# Fitting a minibinder to a RimI-like acetylase

An arginine sits on a loop of the target, offering a binder both a positive charge and a long flank to lean on. Nearby are a helix carrying polar and nonpolar side chains and a hydrophobic patch of strand residues. This site belongs to a ribosomal protein S18 acetylase RimI-like enzyme from Pseudomonadota.

The target sequence: MDIRATQKEDWTLLKRIRLAALQDTPTAFGVSYQMAAADSDAHWQVRAAGERTRFWLALDEGRPVGLVGAGFRDSARYELIAMWVEPAARGSGMADGLVAAVKASAIELGVDALFLEVAPENIRAVQFYRRHGFEFLDEWEPIDSHPHILAQSMRWSCK

The starting design, a 72-residue minibinder: MSREEQDEIAERFREALDKFEEEGDEETYAELSEAYIQFQAVLEEATEEGDAERFDEFADESPERMGRILFR

Predicted structure:
């Protein structure tokens, strides 16, 4: 298992894993598989360069099998986003390694905490993040394009 | 390009970003995707000219919003 941050040159790997994620778990309100597949090479290169939003890949002999991102929201909170591991690789410790990479980046940046949003009905994800030291806050946010569906914030203290 | 042209591209990107976050369809995404790349070229040029600070707030905000759009 090899987990590392993307660079601009990793754009084909980032594109491949993101398209696989969209095919497996289509988003209701974000970018569709078709939209993402049509994006230019330049767009994927900018994303892979990771200036303000960084991405990590989990690689199995060079093949991307997992993804996570992190970036600031409202220029204030550092958030874990886009966690996805292909079904065949789940339970192998790859998600654990991806979370560890994001935690390490939060410490490197000197932020006090790492945040994420999760629907509390997603029991498996909630249990996973609790094992990694995240705790719920009494903060609820509508999903941008489905304001009647709420996600609840979780927080991990870096100190 | 001129500073006025750079400012127009930045404004177009801001509007396209707001519109996609409201509407979320293929048409608004296509506009957003094109505008985003044009704005990255503007930032690169302005940085080379030592003049990028006039975009500071949006240059910090927009990659955060784009990351959430692309990976939600």
């Amino acid at each position: 298992m090899d987990i590392r941050a993307t660079q601009k040159e990793d754009w084909t790997l980032l594109k491949r894993i993101r398209l696989a994620a969209l095919q497996d778990t289509p988003t209701a309100f974000g970018v569709s598989y078709q939209m993402a597949a049509a994006d230019s090479d330049a767009h994927w290169q900018v994303r892979a360069a990771g200036e303000r939003t960084r991405f990590w890949l989990a690689l199995d002999e060079g093949r991307p099998v997992g993804l996570v991102g992190a970036g600031f929201r409202d220029s204030a909170r550092y958030e874990l986003i886009a966690m996805w591991v292909e079904p065949a690789a789940r339970g192998s410790g790859m998600a654990d390694g991806l979370v560890a990479a994001v935690k390490a980046s939060a410490i490197e940046l000197g932020v006090d905490a790492l945040f994420l949003e999760v629907a509390p009905e997603n029991i498996r994800a909630v249990q996973f993040y609790r094992r990694h030291g995240f705790e719920f806050l009494d903060e609820w946010e509508p999903i941008d394009s489905h304001p009647h569906i709420l996600a609840q914030s979780m927080r991990w203290s870096c100190k | 390009m001129s500073r006025e042209e750079q400012d127009e591209i930045a404004e177009r990107f801001r509007e396209a970003l707001d519109k996609f976050e409201e509407e979320g369809d293929e048409e608004t995404y296509a506009e957003l995707s094109e505008a985003y790349i044009q704005f990255q070229a503007v930032l690169e040029e302005a940085t080379e000219e030592g003049d990028a600070e006039r975009f500071d707030e949006f240059a910090d905000e927009s990659p955060e919003r784009m990351g959430r759009i692309l990976f939600r």

The binder's second helix lies against the target from Val31 to Val46, while its third reaches that loop arginine, Arg52, and the patch around Phe55. All structures and outcomes here come from computation, and none from experiment. Each variant is made from the template, meaning the best design so far.

## 1. What does p.Gly67Arg/p.Arg68Phe do?

In binder helix 3, Gly67 grazes the target's Thr53 and Ile81, and Arg68 sits near the like-charged target Arg73. The pair of mutations is computed to be unfavorable. No reliable binding pose emerges, so crowding at position 67 is only a guess, and neither mutation can be singled out.

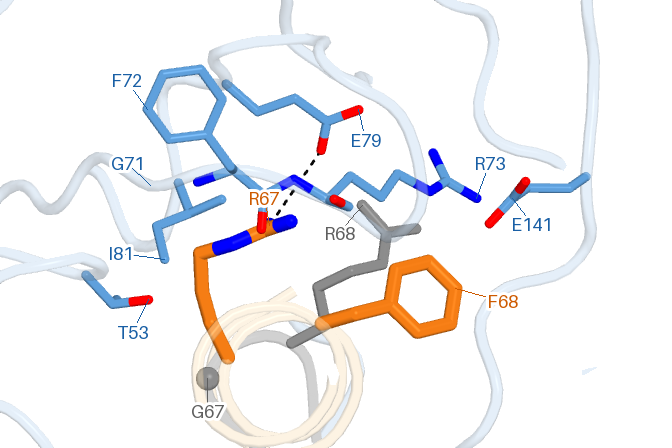
The p.Gly67Arg/p.Arg68Phe site, with old side chains gray, new ones orange, and target residues including Thr53, Arg73 and Ile81 blue. Here and below, any dashes link polar atoms that lie close in one sampled model; a bond that most other predictions lack is treated as absent in the text.

## 2. How does p.Tyr36Phe fare?

Tyr36, in binder helix 2, rests against the target's His43 and Val46. Removing its hydroxyl is predicted to weaken binding. The binder's placement becomes uncertain, hinting that the ring alone is not enough.

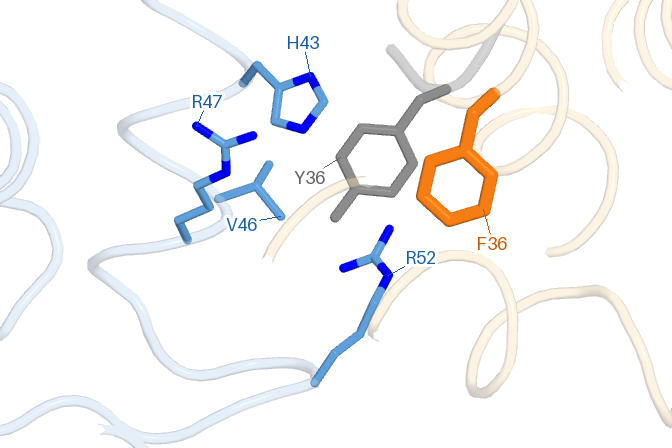
The p.Tyr36Phe mutation beside target His43, Val46, Arg47 and Arg52.

## 3. What follows from p.Met66Glu?

Met66, in binder helix 3, has no consistent partner on the target. The glutamate variant underperforms in silico and lacks a dependable pose. The contacts do not explain why.

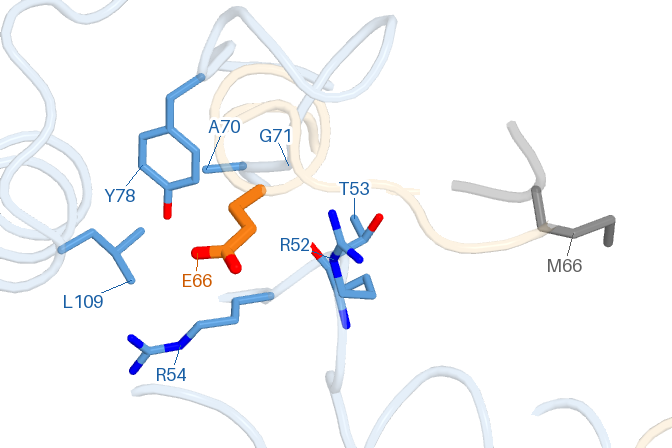
The p.Met66Glu variant laid onto the template's pose, near target Arg52, Thr53 and Arg54.

## 4. What is the effect of p.Arg68Lys?

This swap keeps a positive charge on the binder near target Arg73. It is computed to be unfavorable, with no well-defined complex. Since the charge is unchanged, arginine's shape or reach may be what matters.

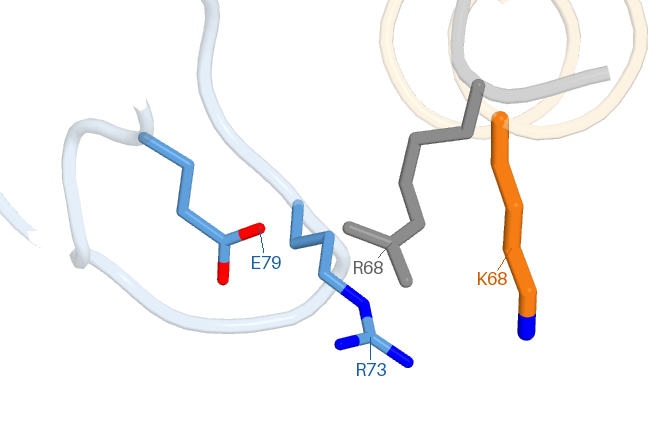
The p.Arg68Lys mutation with target Arg73 and Glu79.

## 5. How does helix 2 respond to p.Ser33His/p.Ile37Ala?

The binder's Ser33 hydrogen-bonds to target Asp39 and His43, and its Ile37 lies against target Ala42 and His43. Changing both is predicted to weaken binding, and the pose is unresolved. Histidine may be too bulky for the serine's place, alanine too small for the isoleucine's, or both.

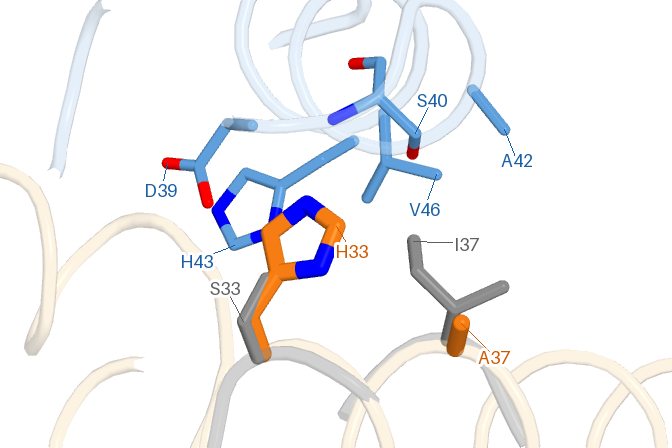
The p.Ser33His/p.Ile37Ala variant laid onto the template's pose, facing target Asp39, Ala42 and His43.

## 6. What happens with p.Pro63Asp?

Pro63, in binder helix 3, leans on target Arg52. Aspartate here is predicted to strengthen binding greatly, and this variant becomes the template.

Asp63 keeps the Arg52 contact and adds a hydrogen bond to target Thr53. Elsewhere, binder Tyr36 now touches target Arg47, and binder Leu70 meets target His43. A short, negative hydrogen-bond acceptor plausibly suits a loop bearing arginine and threonine. Removing proline may also let the helix settle more evenly.

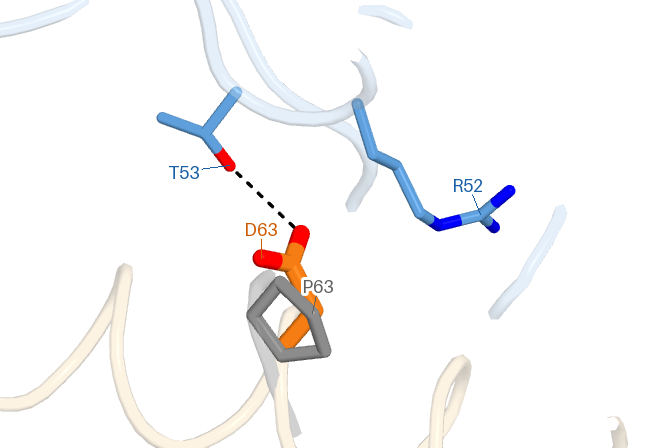
The p.Pro63Asp mutation next to target Arg52 and Thr53.

## 7. What comes of p.Phe20Tyr/p.Leu70Asn?

Phe20, in binder helix 1, covers target Gly30. Leu70, in helix 3, nestles against the target's His43 and Arg47 while its backbone hydrogen-bonds to Arg18. The variant underperforms badly in silico and cannot be placed with confidence. Both mutations add polarity at packing contacts, and either could be responsible.

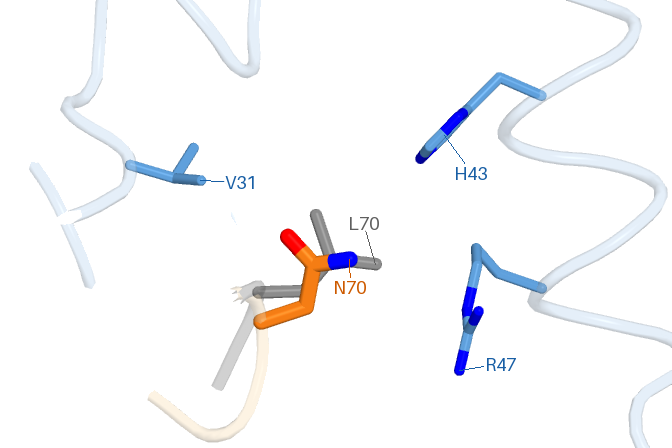
The p.Leu70Asn mutation laid onto the template's pose, among target Val31, His43 and Arg47.

## 8. How does p.Tyr29Phe compare?

Tyr29, in binder helix 2, lies across target Val31, Met35 and Asp39 and hydrogen-bonds to that aspartate. Phenylalanine is computed to be highly unfavorable, leaving no trustworthy pose. Only the hydroxyl is removed, so the lost hydrogen bond is the likely cause.

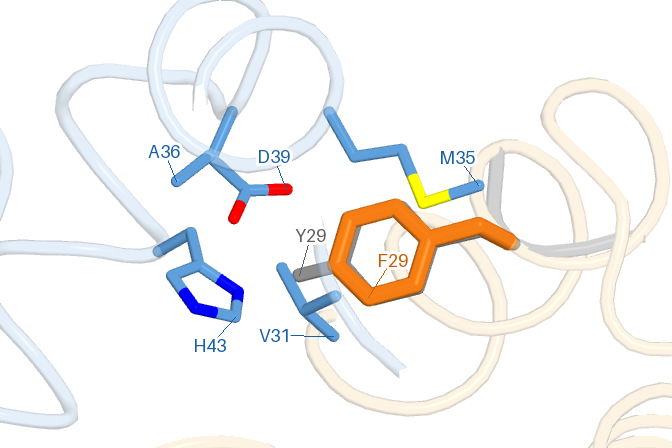
The p.Tyr29Phe variant laid onto the template's pose, by target Val31, Met35 and Asp39.

## 9. What does p.Glu64Asp/p.Leu70Pro do to helix 3?

Binder Glu64 forms a salt bridge with the target's Arg52, touches its Phe72 and hydrogen-bonds to its Ser75 backbone. Binder Leu70 contacts target Arg18, His43 and Arg47. Together the mutations are predicted to weaken binding sharply, and no clear pose results. Proline may distort the end of the helix, though this variant cannot separate the two effects.

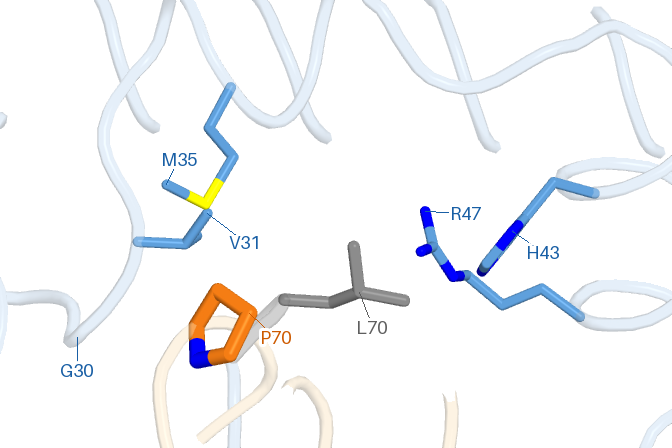
The p.Leu70Pro mutation with target Val31, His43 and Arg47.

## 10. Where does p.Tyr36Ser lead?

In the current template, binder Tyr36 sits against target His43, Val46 and Arg47, with a hydrogen bond to the arginine. Serine underperforms by a wide margin in silico, and the docking is uncertain. Taken with the earlier phenylalanine variant, this suggests that the position uses both the ring and the hydroxyl at its tip.

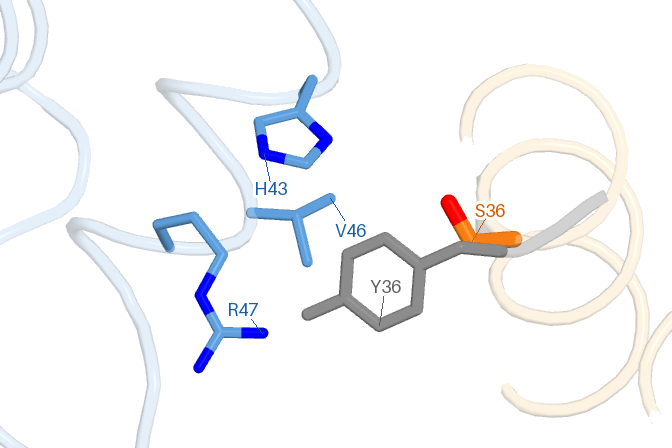
The p.Tyr36Ser variant laid onto the template's pose, opposite target His43, Val46 and Arg47.

## 11. What about p.Arg72Tyr?

Arg72, the binder's terminal residue, only brushes target Asp144 and Ser145. Tyrosine is computed to be strongly unfavorable and yields no convincing complex. Such light contacts hardly explain this, although a positive charge may suit the acidic target residues nearby.

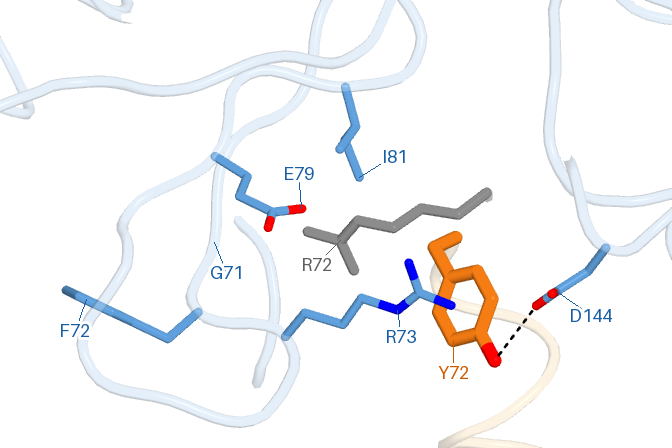
The p.Arg72Tyr mutation near target Arg73, Glu79 and Asp144.

## 12. How does p.Gln40Trp/p.Glu64Asp turn out?

Gln40, in binder helix 2, touches target Val46, while binder Glu64 engages target Arg52, Phe72 and Ser75. The variant outperforms the template in silico, and both mutations are carried forward.

Trp40 stays on Val46, presumably offering it more nonpolar surface. Asp64 shifts to lie against target Arg73 and hydrogen-bonds to the backbone of target Asp74, despite their like charges. Binder Asp63 gains a bond to the target's Thr53 backbone, and binder Arg72 settles against target Asp144, while binder Asp60 loses its packing with Arg52.

Neither mutation can take sole credit. Still, Asp64 is tolerated here, which makes proline the likelier problem in variant 9.

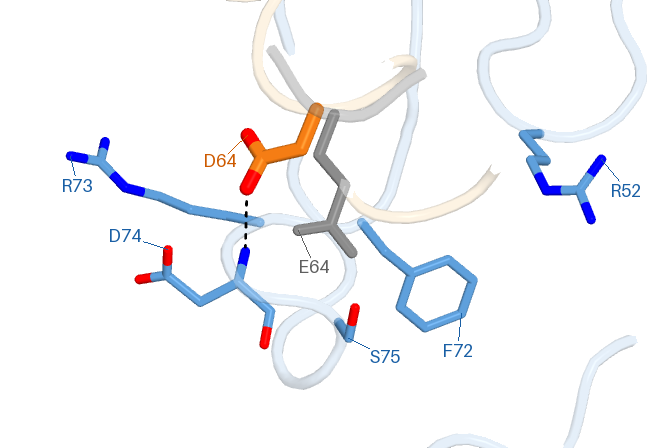
The p.Glu64Asp mutation with target Arg52, Phe72, Arg73, Asp74 and Ser75.

## 13. What results from p.Ala59Asp/p.Leu70Glu?

In binder helix 3, Ala59 touches target Arg52, and Leu70 sits by target Arg18, His43 and Arg47. Placing acids at both positions is predicted to weaken binding severely, with no credible pose. Nearby arginines apparently do not guarantee a useful salt bridge, and either position may need nonpolar contact instead.

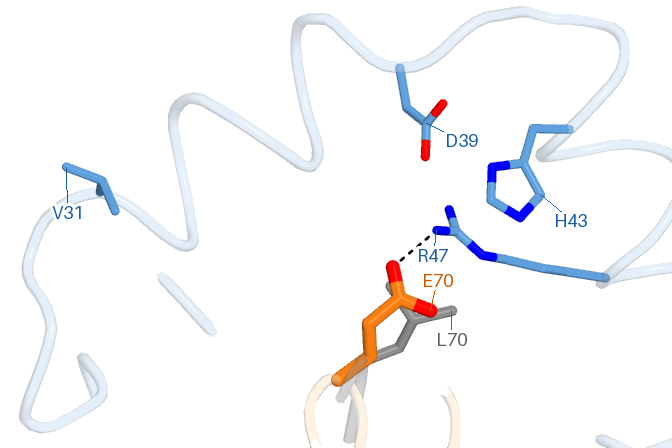
The p.Leu70Glu mutation amid target Val31, Asp39, His43 and Arg47.

## 14. What does p.Ile69Lys change?

Ile69, in binder helix 3, makes only glancing contact with target Val31. Lysine is computed to be very unfavorable, and the binder finds no definite position. That faint contact explains little, but a charge may be costly in nonpolar surroundings.

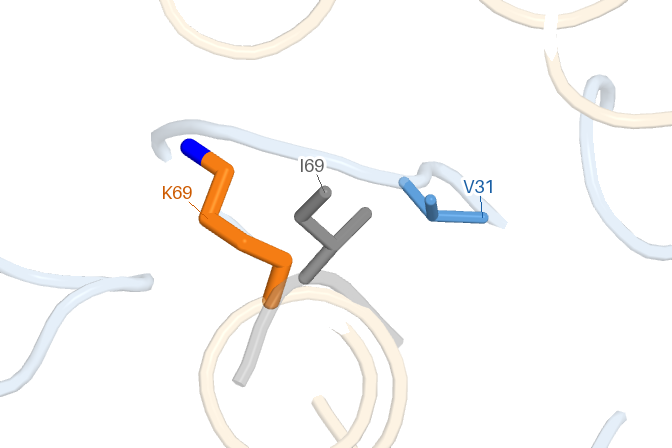
The p.Ile69Lys variant laid onto the template's pose, near target Val31.

## 15. How does p.Glu26His perform?

Glu26, in binder helix 2, lies along target Met35. Histidine underperforms heavily in silico and leaves the pose in doubt. A rigid ring might fit methionine less well than a flexible chain does, but the contacts give no firm answer.

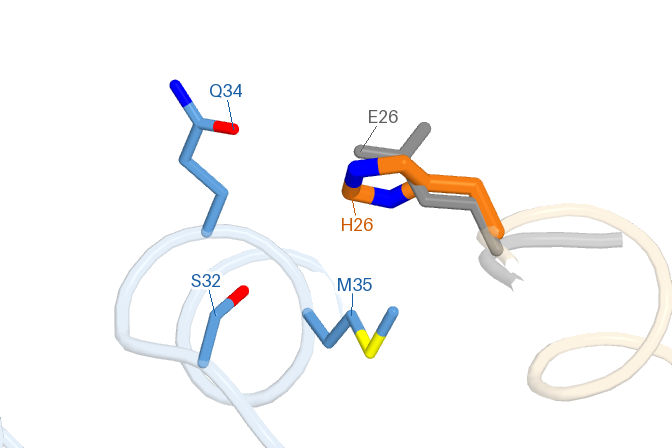
The p.Glu26His mutation beside target Ser32, Gln34 and Met35.

## 16. What is the outcome of p.Ile37Met/p.Phe71Ile?

Binder Ile37 meets target Ala42 and His43. Phe71, at the end of binder helix 3, sits among target Arg18, Arg47, Phe55 and Ala82. The double mutation is predicted to weaken binding substantially.

Met37 keeps the old partners and adds target Val46. Ile71 touches target Phe55, Ile81 and Ala82 but loses the arginines. Binder Phe20 moves from target Gly30 to Met35, and binder Trp40 reaches target Glu51. The binder also loses a hydrogen bond from Asp63 to target Thr53 and the packing of Arg72 against target Asp144. Losing an aromatic ring beside arginines is a plausible cause, though Met37 may contribute.

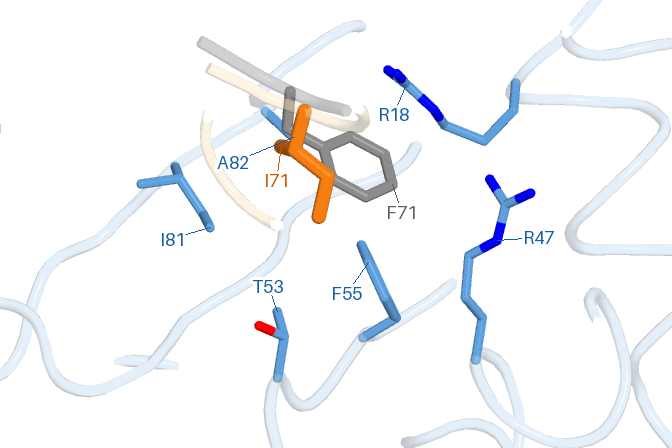
The p.Phe71Ile mutation among target Arg18, Arg47, Phe55, Ile81 and Ala82.

## 17. How does p.Asp56Gln/p.Ile69Val play out?

In binder helix 3, Asp56 forms a salt bridge with target Arg52, and Ile69 skims target Val31. This pair is computed to be unfavorable. Gln56 has no lasting target contact, while Val69 skims Val31 as before. The missing salt bridge is the likelier reason, although it is not tested alone.

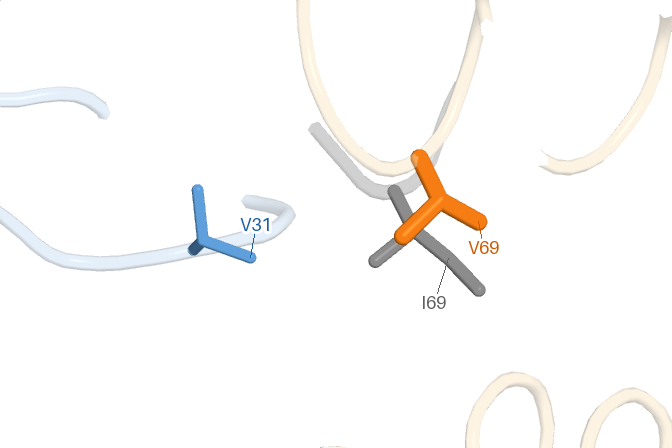
The p.Ile69Val mutation next to target Val31.

## What does this target want from a binder?

The best design overall carries p.Gln40Trp/p.Pro63Asp/p.Glu64Asp. It far outperforms the starting design in silico, and its interface is predicted with confidence.

Its sequence: MSREEQDEIAERFREALDKFEEEGDEETYAELSEAYIQFWAVLEEATEEGDAERFDEFADESDDRMGRILFR

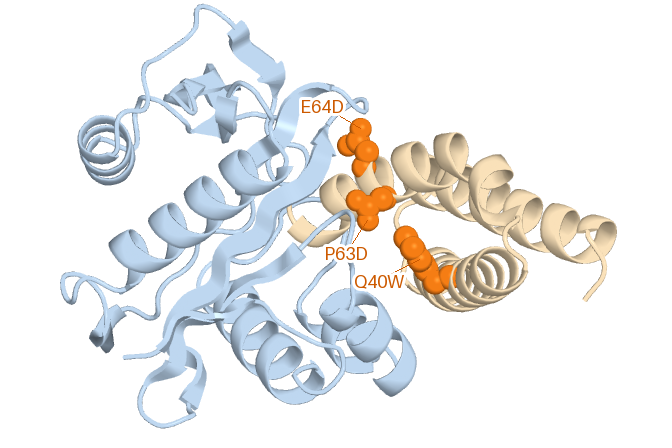
The whole final complex, with the target pale blue, the binder pale orange, and side chains that differ from the start as orange spheres.

Around target Arg52, the predictions favor an acidic face on binder helix 3. Asp56 and Asp60 form salt bridges with the arginine, with the small Ala59 tucked alongside. Asp63, the one gain traced to a single mutation, hydrogen-bonds to target Thr53.

On binder helix 2, they favor tyrosines at 29 and 36, ring and hydroxyl included. The best design also keeps Glu26 against target Met35, a small polar Ser33 by target Asp39 and His43, and a nonpolar Ile37 over target Ala42. The binder's Trp40 and Asp64 are supported only as a pair.

Toward the binder's tail, they favor nonpolar side chains at 69 and 70, an aromatic ring at 71, and arginines at 68 and 72. In the final model, Arg72 forms salt bridges with target Glu79 and Glu141.

The predictions argue against trimming the interface tyrosines, putting charge or proline into the nonpolar end of helix 3, or assuming that a binder residue with little target contact, such as Met66 or Ile69, is free to change.